Designing a nanobody against an insect FKBP domain

The target is the FKBP-type prolyl isomerase domain of the 46 kDa FK506-binding nuclear protein from Spodoptera frugiperda. The site is a pocket lined with aromatic side chains and rimmed by loops.

Target sequence: GKVVMVYYEGRLKQNNKMFDNCVKGPGFKFRLGSKEVISGWDVGIAGMKVGGKRKIVCPPAMAYGAKGSPPVIPPNSTLVFEVDLKNVK

Starting nanobody, 119 residues: EVQLVESGGGLVQAGGSLRLFCAASGFTVSFSAMAWLRQAPGKRREWVALIDSNGDTYYAKSVKDRFTISRDNAKNTVSLQMNSLKPEDTAIYFCAKLKFISPSNYQSWGQGTQVTVSS

Modelled complex:
Amino acid sequence: GKVVMVYYEGRLKQNNKMFDNCVKGPGFKFRLGSKEVISGWDVGIAGMKVGGKRKIVCPPAMAYGAKGSPPVIPPNSTLVFEVDLKNVK
Amino acid sequence: EVQLVESGGGLVQAGGSLRLFCAASGFTVSFSAMAWLRQAPGKRREWVALIDSNGDTYYAKSVKDRFTISRDNAKNTVSLQMNSLKPEDTAIYFCAKLKFISPSNYQSWGQGTQVTVSS
Repeated sequence: GKVVMVYYEGRLKQNNKMFDNCVKGPGFKFRLGSKEVISGWDVGIAGMKVGGKRKIVCPPAMAYGAKGSPPVIPPNSTLVFEVDLKNVK
Repeated sequence: EVQLVESGGGLVQAGGSLRLFCAASGFTVSFSAMAWLRQAPGKRREWVALIDSNGDTYYAKSVKDRFTISRDNAKNTVSLQMNSLKPEDTAIYFCAKLKFISPSNYQSWGQGTQVTVSS
């Protein structure tokens, strides 16, 4: 339930192509555990400490599944995130 | 707060051209995936063009080689150049911001701008 602020980079596992990032400014803010983000993030970021960095591998079931998000995220894509926890409130 | 305001729509004859603009506030367009979508009367909203955070562009088959998506980082805008317009391009056009970290891919979009192509 805590509000967290993160920097991150997201890449497709299959070809290492970056599809999203947030590495400047105040960061991306969301309420952890509240389904505001894909389930791989709610699970993978839980228990991180401020200043911590974590590589989070999200299988399709915890990301965008069989449908993906074409054209950027193909069907059945595993997503790899590097996440830097900047703040917890 | 994220806000997107589309403009540049209007009435144009078939074969003509129009350029749409999307003014963004609350975020920097150069770090986001941005898209244009359209919704024709009685139809579902469909994506038309996308520019990802790396600058790579993608187009729906129906508009490829006729439409060009671009962004202007200095003005924090995204635009859609539409050439060789056809009556089937008639629709409300929406600009959208994407984030690939939430269950929904389209995080925000504006009110839309009407494009009407007469035969």

Every structure and change in binding described here is a computed prediction, with nothing measured. Each round makes substitutions in the best binder so far, called the reference. Substituted residues belong to the binder, and the residues they contact belong to the target. Numbering runs sequentially along each chain, with no antibody scheme.

Problem: Round 1 puts glutamate in place of Tyr58, which hydrogen-bonds to target Lys17 and rests on Pro71, and serine in place of Asn105, which hydrogen-bonds to Ser69. Is the target held more firmly?

Solution: No, the predicted hold is weaker. No reliable pose emerges to explain why, and the starting design remains the reference.

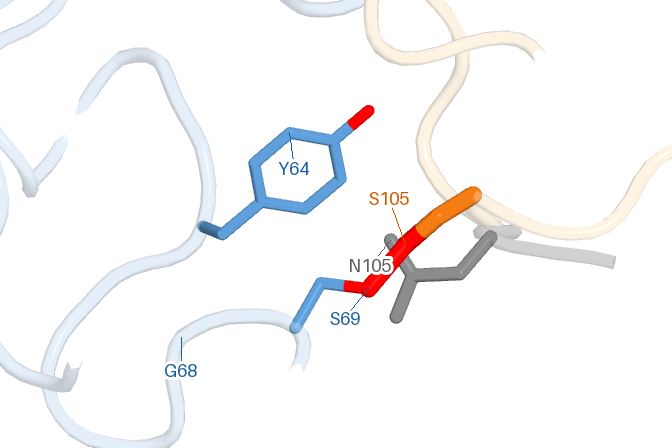
Serine in place of Asn105 near target Tyr64 and Ser69, with the old side chain gray, the new orange and target residues blue. These views use one predicted model apiece and draw its polar contacts as dashes; only those that persist from model to model count as bonds in the text.

Problem: Round 2 changes CDR2, with tyrosine in place of Leu50, which lies against target Pro71 and Val72, and phenylalanine in place of Asp56, which salt-bridges to Lys17. A help, a hindrance or neither?

Solution: A large predicted hindrance. The pose is uncertain, so crowding and a lost charge pair are only possible explanations.

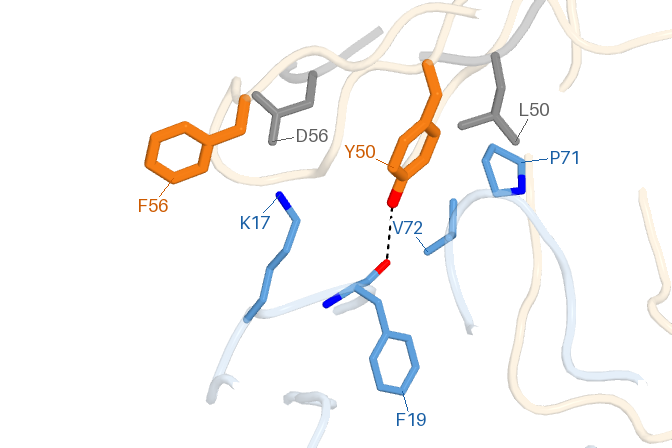
Tyrosine and phenylalanine in place of Leu50 and Asp56, with target Lys17, Pro71 and Val72.

Problem: Round 3 puts leucine in place of Ser53, a CDR2 residue that only grazes target Phe19, Asp20 and Asn21. Would you expect this to help engagement?

Solution: Yes, it is predicted to help, and this becomes the reference. Leu53 settles against Met18, Phe19 and Asp20, probably burying surface that serine is too small to cover. Binder Lys99 also gains a salt bridge to Asp20.

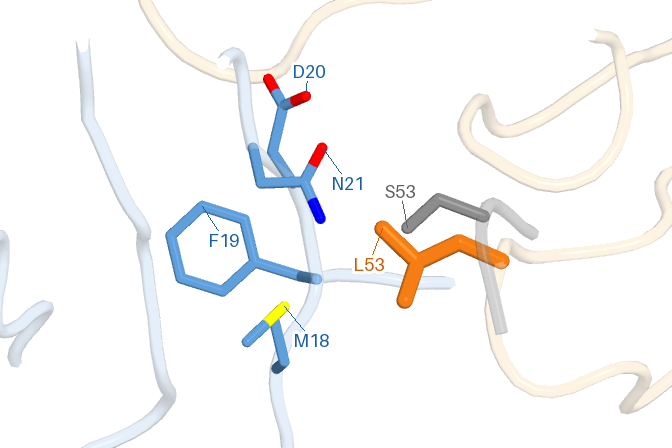
Leucine in place of Ser53, with target Met18, Phe19 and Asp20.

Problem: Round 4 puts valine in place of both Ile101 and Pro103 in CDR3. Ile101 sits in the target's pocket of Tyr8, Phe28, Trp41 and Phe81, while Pro103 touches Val37. Does the grip tighten?

Solution: No, the modelled grip is far weaker. Val101 reaches the same pocket residues but loses a backbone hydrogen bond to Tyr64, while Val103 adds one to Glu36. The shorter Val101 may underfill the pocket.

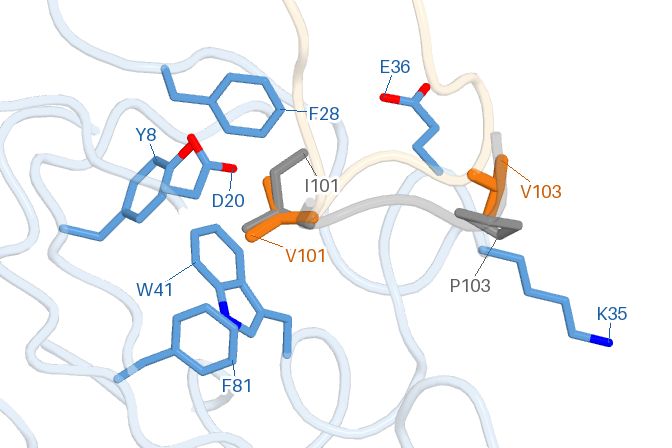
Valine in place of Ile101 and Pro103, with target Tyr8, Glu36 and Trp41.

Problem: Round 5 puts tryptophan in place of Ser102, whose backbone hydrogen-bonds to target Tyr64, and threonine in place of Asn105, which bonds to Tyr64 and Ser69. What is your verdict?

Solution: A predicted hindrance. Trp102 adds contact with Phe28, while Thr105 keeps the Ser69 bond but loses the one to Tyr64. That loss or tryptophan's bulk could be responsible.

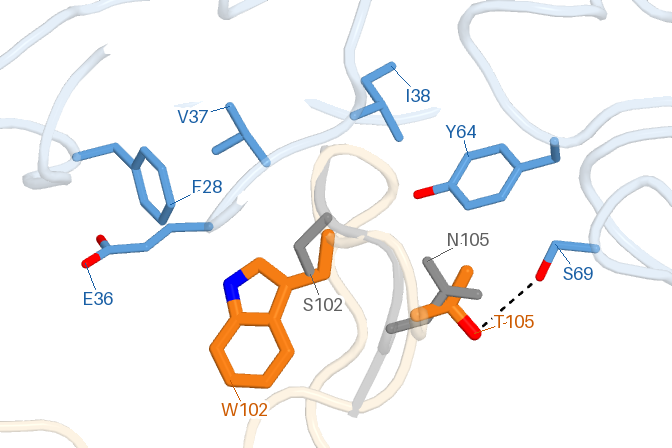
Tryptophan and threonine in place of Ser102 and Asn105, with target Phe28, Tyr64 and Ser69.

Problem: Round 6 puts asparagine in place of the binder's Thr28, a CDR1 residue without steady target contact, and leucine in place of Ile101 in the pocket. Should engagement improve?

Solution: No, it is expected to suffer. Leu101 keeps the same partners, but binder Pro103 loses Val37. Leucine's different branching may shift the loop.

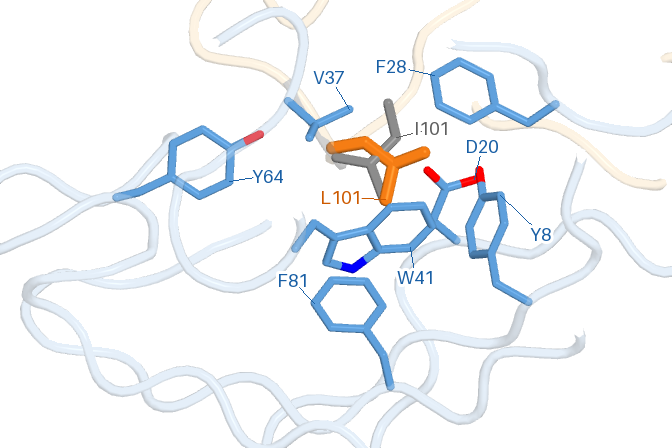
Leucine in place of Ile101, with target Tyr8, Val37 and Trp41.

Problem: Round 7 puts serine in place of Asp56 and threonine in place of Lys99, which salt-bridge to target Lys17 and Asp20 respectively. Is binding any firmer?

Solution: No, it is computed to be weaker. Ser56 scarcely reaches Lys17, and Thr99 hydrogen-bonds to Tyr8 and Asp20. These neutral contacts apparently fail to make up for the charged ones.

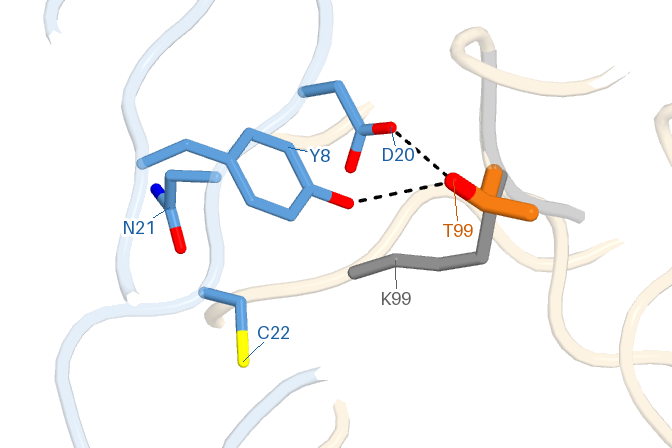
Threonine in place of Lys99, with target Tyr8 and Asp20.

Problem: Round 8 puts tyrosine in place of Leu53, which covers target Met18, Phe19 and Asp20, and glycine in place of the pocket residue Ile101. Help, hindrance or neither?

Solution: A large predicted hindrance, with no dependable pose. Glycine has no side chain and would presumably leave the pocket empty, though the tyrosine may also contribute.

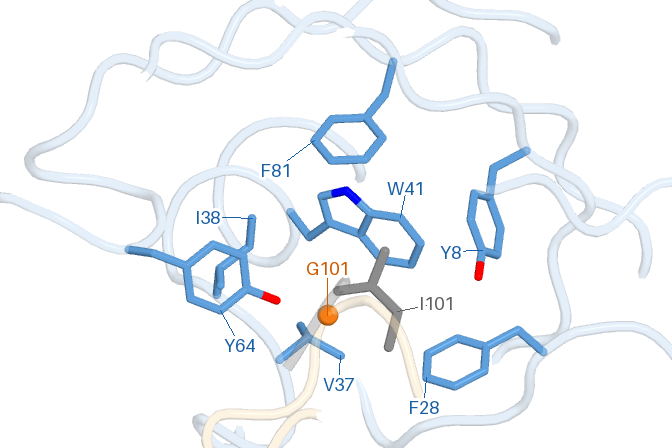
Glycine in place of Ile101, with target Tyr8, Phe28, Trp41 and Phe81.

Problem: Round 9 puts threonine in place of Leu50, beside target Pro71 and Val72, and tyrosine in place of Leu53, beside Met18, Phe19 and Asp20. Would you expect better engagement?

Solution: No, the prediction is far worse. Thr50 hardly meets its partners, Tyr53 lies on Met18 and Asn21, and binder Lys99 loses its salt bridge. Both CDR2 patches seem to fit less snugly.

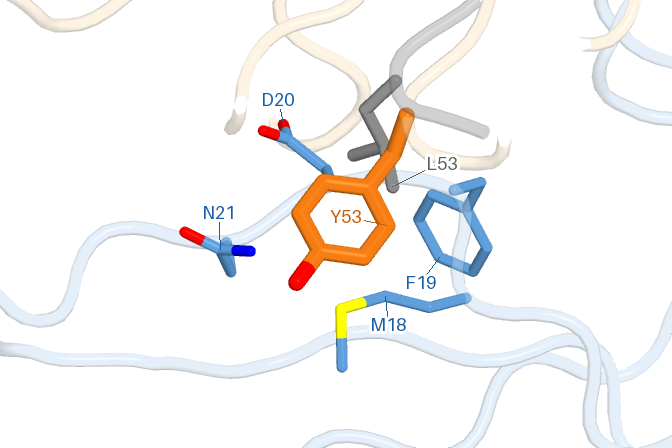
Tyrosine in place of Leu53, with target Met18, Phe19 and Asn21.

Problem: Round 10 puts isoleucine in place of Leu50, against target Pro71 and Val72, and proline in place of Asn105, hydrogen-bonded to Tyr64 and Ser69. Is the target bound more firmly?

Solution: Yes, predicted binding is firmer, and both substitutions enter the reference. Ile50 keeps the same partners and Pro105 leans on Tyr64 without the hydrogen bonds. Binder Lys99 trades its polar contacts for Phe28. Proline may stiffen the loop usefully, but the contacts alone do not explain the gain.

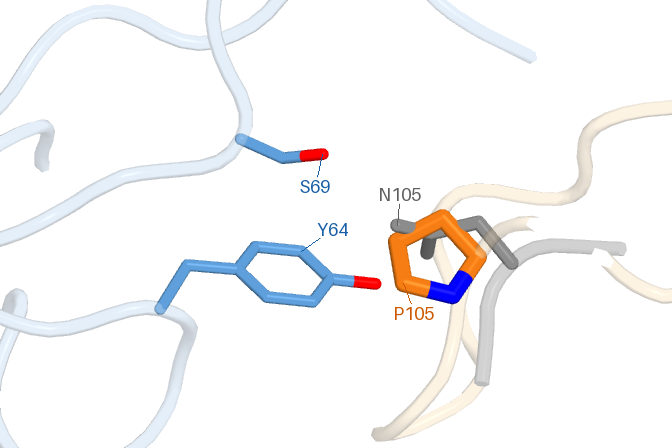
Proline in place of Asn105, with target Tyr64 and Ser69.

Problem: Round 11 puts threonine in place of Lys99, now against target Phe28, and leucine in place of Ser102, whose backbone bonds to Tyr64. How would you judge this pair?

Solution: A predicted help, and both are carried forward. Thr99 makes only glancing contact, while Leu102 takes over Phe28 and keeps the backbone bond. A nonpolar leucine plausibly suits that aromatic ring better than lysine does.

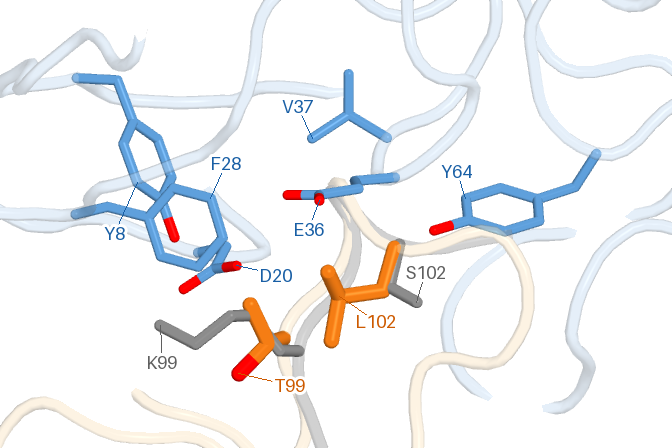
Threonine and leucine in place of Lys99 and Ser102, with target Phe28 and Tyr64.

Problem: Round 12 puts alanine in place of Leu53, which covers target Met18, Phe19 and Asp20. Should this help the binder engage?

Solution: No, it is predicted to hinder. Ala53 only brushes Met18 and Asn21, suggesting that a methyl group is too short for this patch.

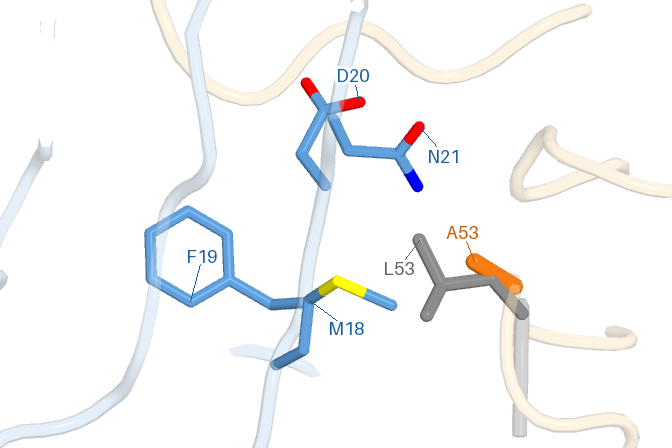
Alanine in place of Leu53, with target Met18, Phe19 and Asp20.

Problem: Round 13 puts asparagine in place of Leu98, which grazes target Asp20, and histidine in place of Phe100, nestled among Phe19, Asp20, Tyr64, Val72 and Ile73. Does the hold strengthen?

Solution: No, the computed hold is far weaker. Asn98 stays marginal, and His100 keeps most partners but no longer presses against Asp20. A smaller, more polar ring probably suits this largely hydrophobic patch poorly.

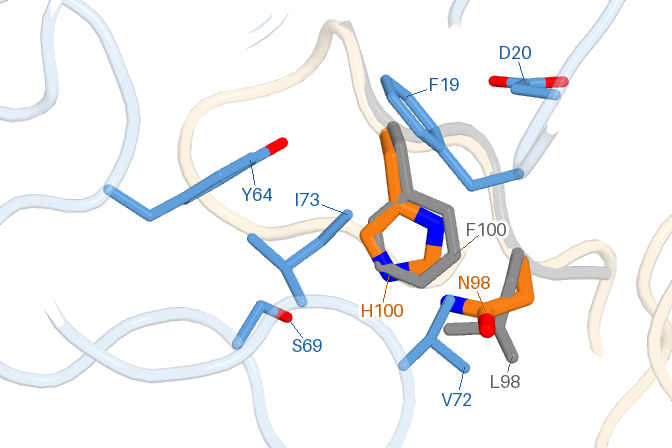
Asparagine and histidine in place of Leu98 and Phe100, with target Phe19, Asp20 and Val72.

Problem: Round 14 puts arginine in place of Leu53, on the target's Met18 patch, and tryptophan in place of Phe100, between Phe19 and Ile73. A help, a hindrance or neither?

Solution: A large predicted hindrance. Arg53 loses Phe19 and hydrogen-bonds to Asn21, while Trp100 keeps its partners and adds bonds to Tyr64 and Ser69. Lost nonpolar contact or crowding may outweigh the new bonds.

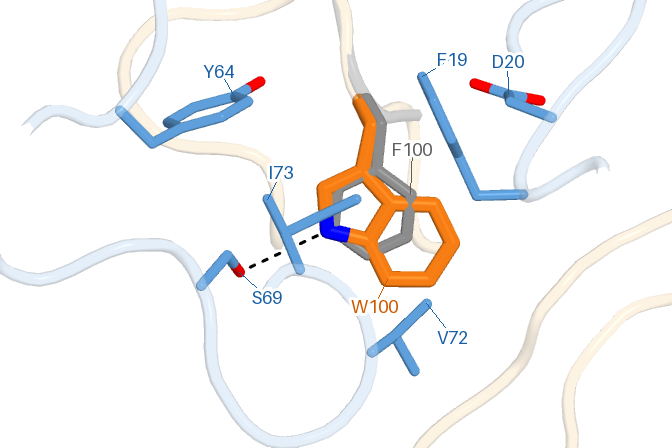
Tryptophan in place of Phe100, with target Phe19, Tyr64 and Ser69.

Problem: Round 15 puts tyrosine in place of Asp56, paired with target Lys17, and lysine in place of Thr99, which skims the pocket's edge. Would you expect an improvement?

Solution: No, modelled engagement declines. Lys99 bonds to Tyr8 and meets Phe28, but Tyr56 makes little contact with Lys17. The missing salt bridge is a likely cost.

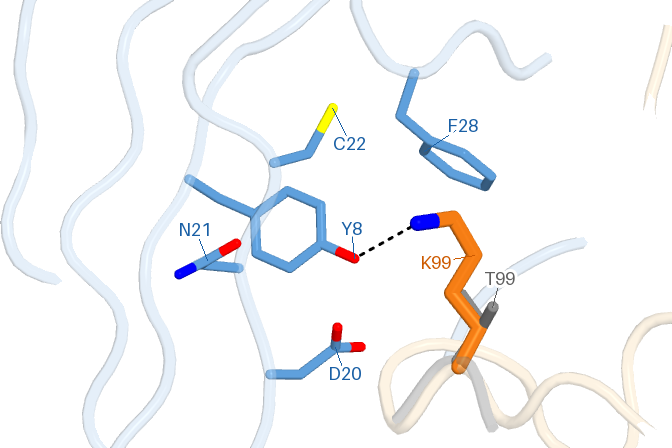
Lysine in place of Thr99, with target Tyr8, Asp20 and Phe28.

Problem: Round 16 puts valine in place of Ile101 in the pocket and asparagine in place of Pro105, which leans on target Tyr64. Is the grip firmer?

Solution: No, it is predicted to be far weaker, although Asn105 regains its hydrogen bonds and Val101 keeps the pocket partners. A looser pocket fit or a more flexible loop could explain this.

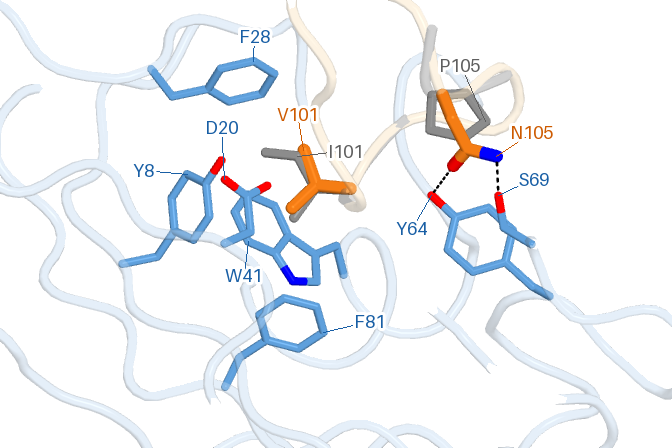
Valine and asparagine in place of Ile101 and Pro105, with target Trp41, Tyr64 and Ser69.

Problem: Round 17 puts asparagine in place of Leu53, on the target's Met18 patch, and tryptophan in place of Ile101, among the pocket's aromatic rings. What is your call?

Solution: A large computed hindrance. Asn53 loses Met18, and Trp101 gains Val37 and a hydrogen bond to Tyr8 but loses Phe81. Either change could weaken the nonpolar fit.

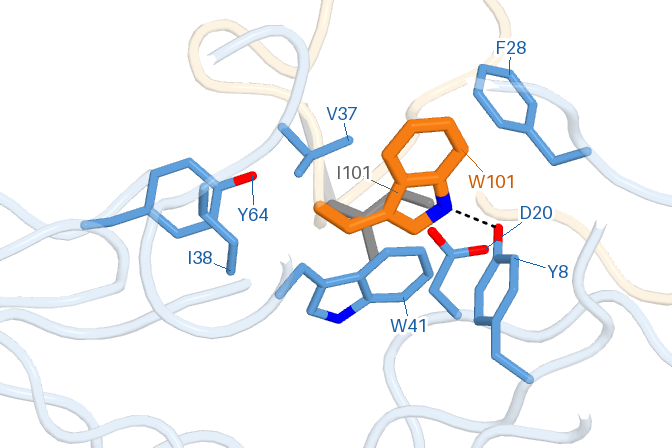
Tryptophan in place of Ile101, with target Tyr8, Val37 and Trp41.

Problem: Round 18 tries only tryptophan in place of Ile101, which contacts target Tyr8, Phe28, Trp41 and Phe81. Should that help engagement?

Solution: No, this alone is predicted to hinder it greatly. Trp101 again misses Phe81, and binder Leu102 loses Phe28. The broad ring seems unable to seat as isoleucine does.

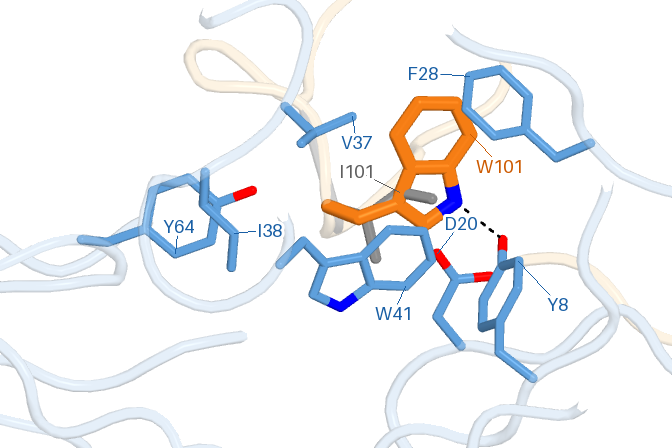
Tryptophan in place of Ile101, with target Phe28, Trp41 and Tyr64.

Problem: Round 19 puts isoleucine in place of Phe100, between target Phe19 and Ile73, and phenylalanine in place of Tyr106, which brushes Ser69 and Pro70. Is the target held more firmly?

Solution: No, the predicted hold is weaker. Ile100 keeps its backbone bond to Asp20 but stops resting against it, Phe106 has no steady contact, and binder Leu102 loses Phe28. A flat ring may fit position 100 better.

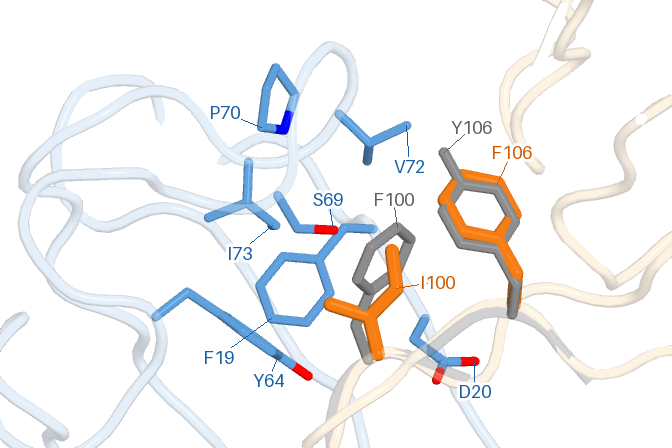
Isoleucine and phenylalanine in place of Phe100 and Tyr106, with target Phe19, Asp20 and Pro70.

The best design is the reference from round 11, carrying Ile50, Leu53, Thr99, Leu102 and Pro105. It is predicted to bind far better than the start, with a confidently modelled interface.

Final sequence: EVQLVESGGGLVQAGGSLRLFCAASGFTVSFSAMAWLRQAPGKRREWVAIIDLNGDTYYAKSVKDRFTISRDNAKNTVSLQMNSLKPEDTAIYFCAKLTFILPSPYQSWGQGTQVTVSS

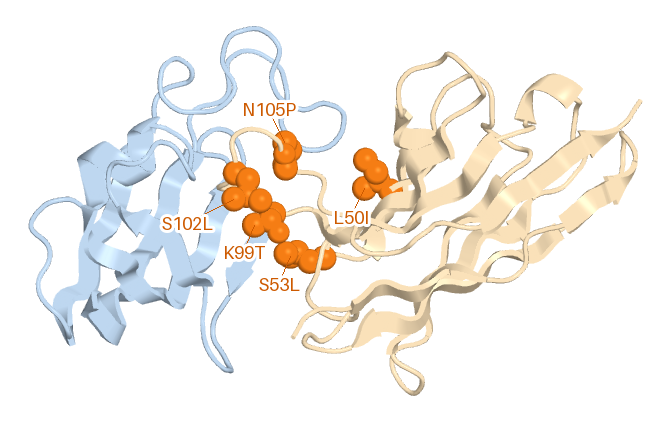
The final complex, with the target pale blue, the binder pale orange and side chains that differ from the start as orange spheres.

The predictions favor a closely fitted, nonpolar CDR3. Binder Ile101 fills the aromatic pocket and bonds through its backbone to target Ile38, while binder Phe100 covers the neighboring patch. Every design replacing either fares worse, although only tryptophan at 101 is tested alone. Binder Leu102 against target Phe28 and Pro105 against target Tyr64 also appear welcome, but each arrives with a second substitution and cannot take sole credit.

In CDR2, the predictions favor branched nonpolar side chains at 50 and 53, with the clearest evidence for Leu53. They also favor keeping binder Asp52, Asp56 and Tyr58 around target Lys17, though Asp52 is never varied. They argue against shrinking the nonpolar anchors, enlarging them to bulkier rings, or trading a snug fit for extra hydrogen bonds.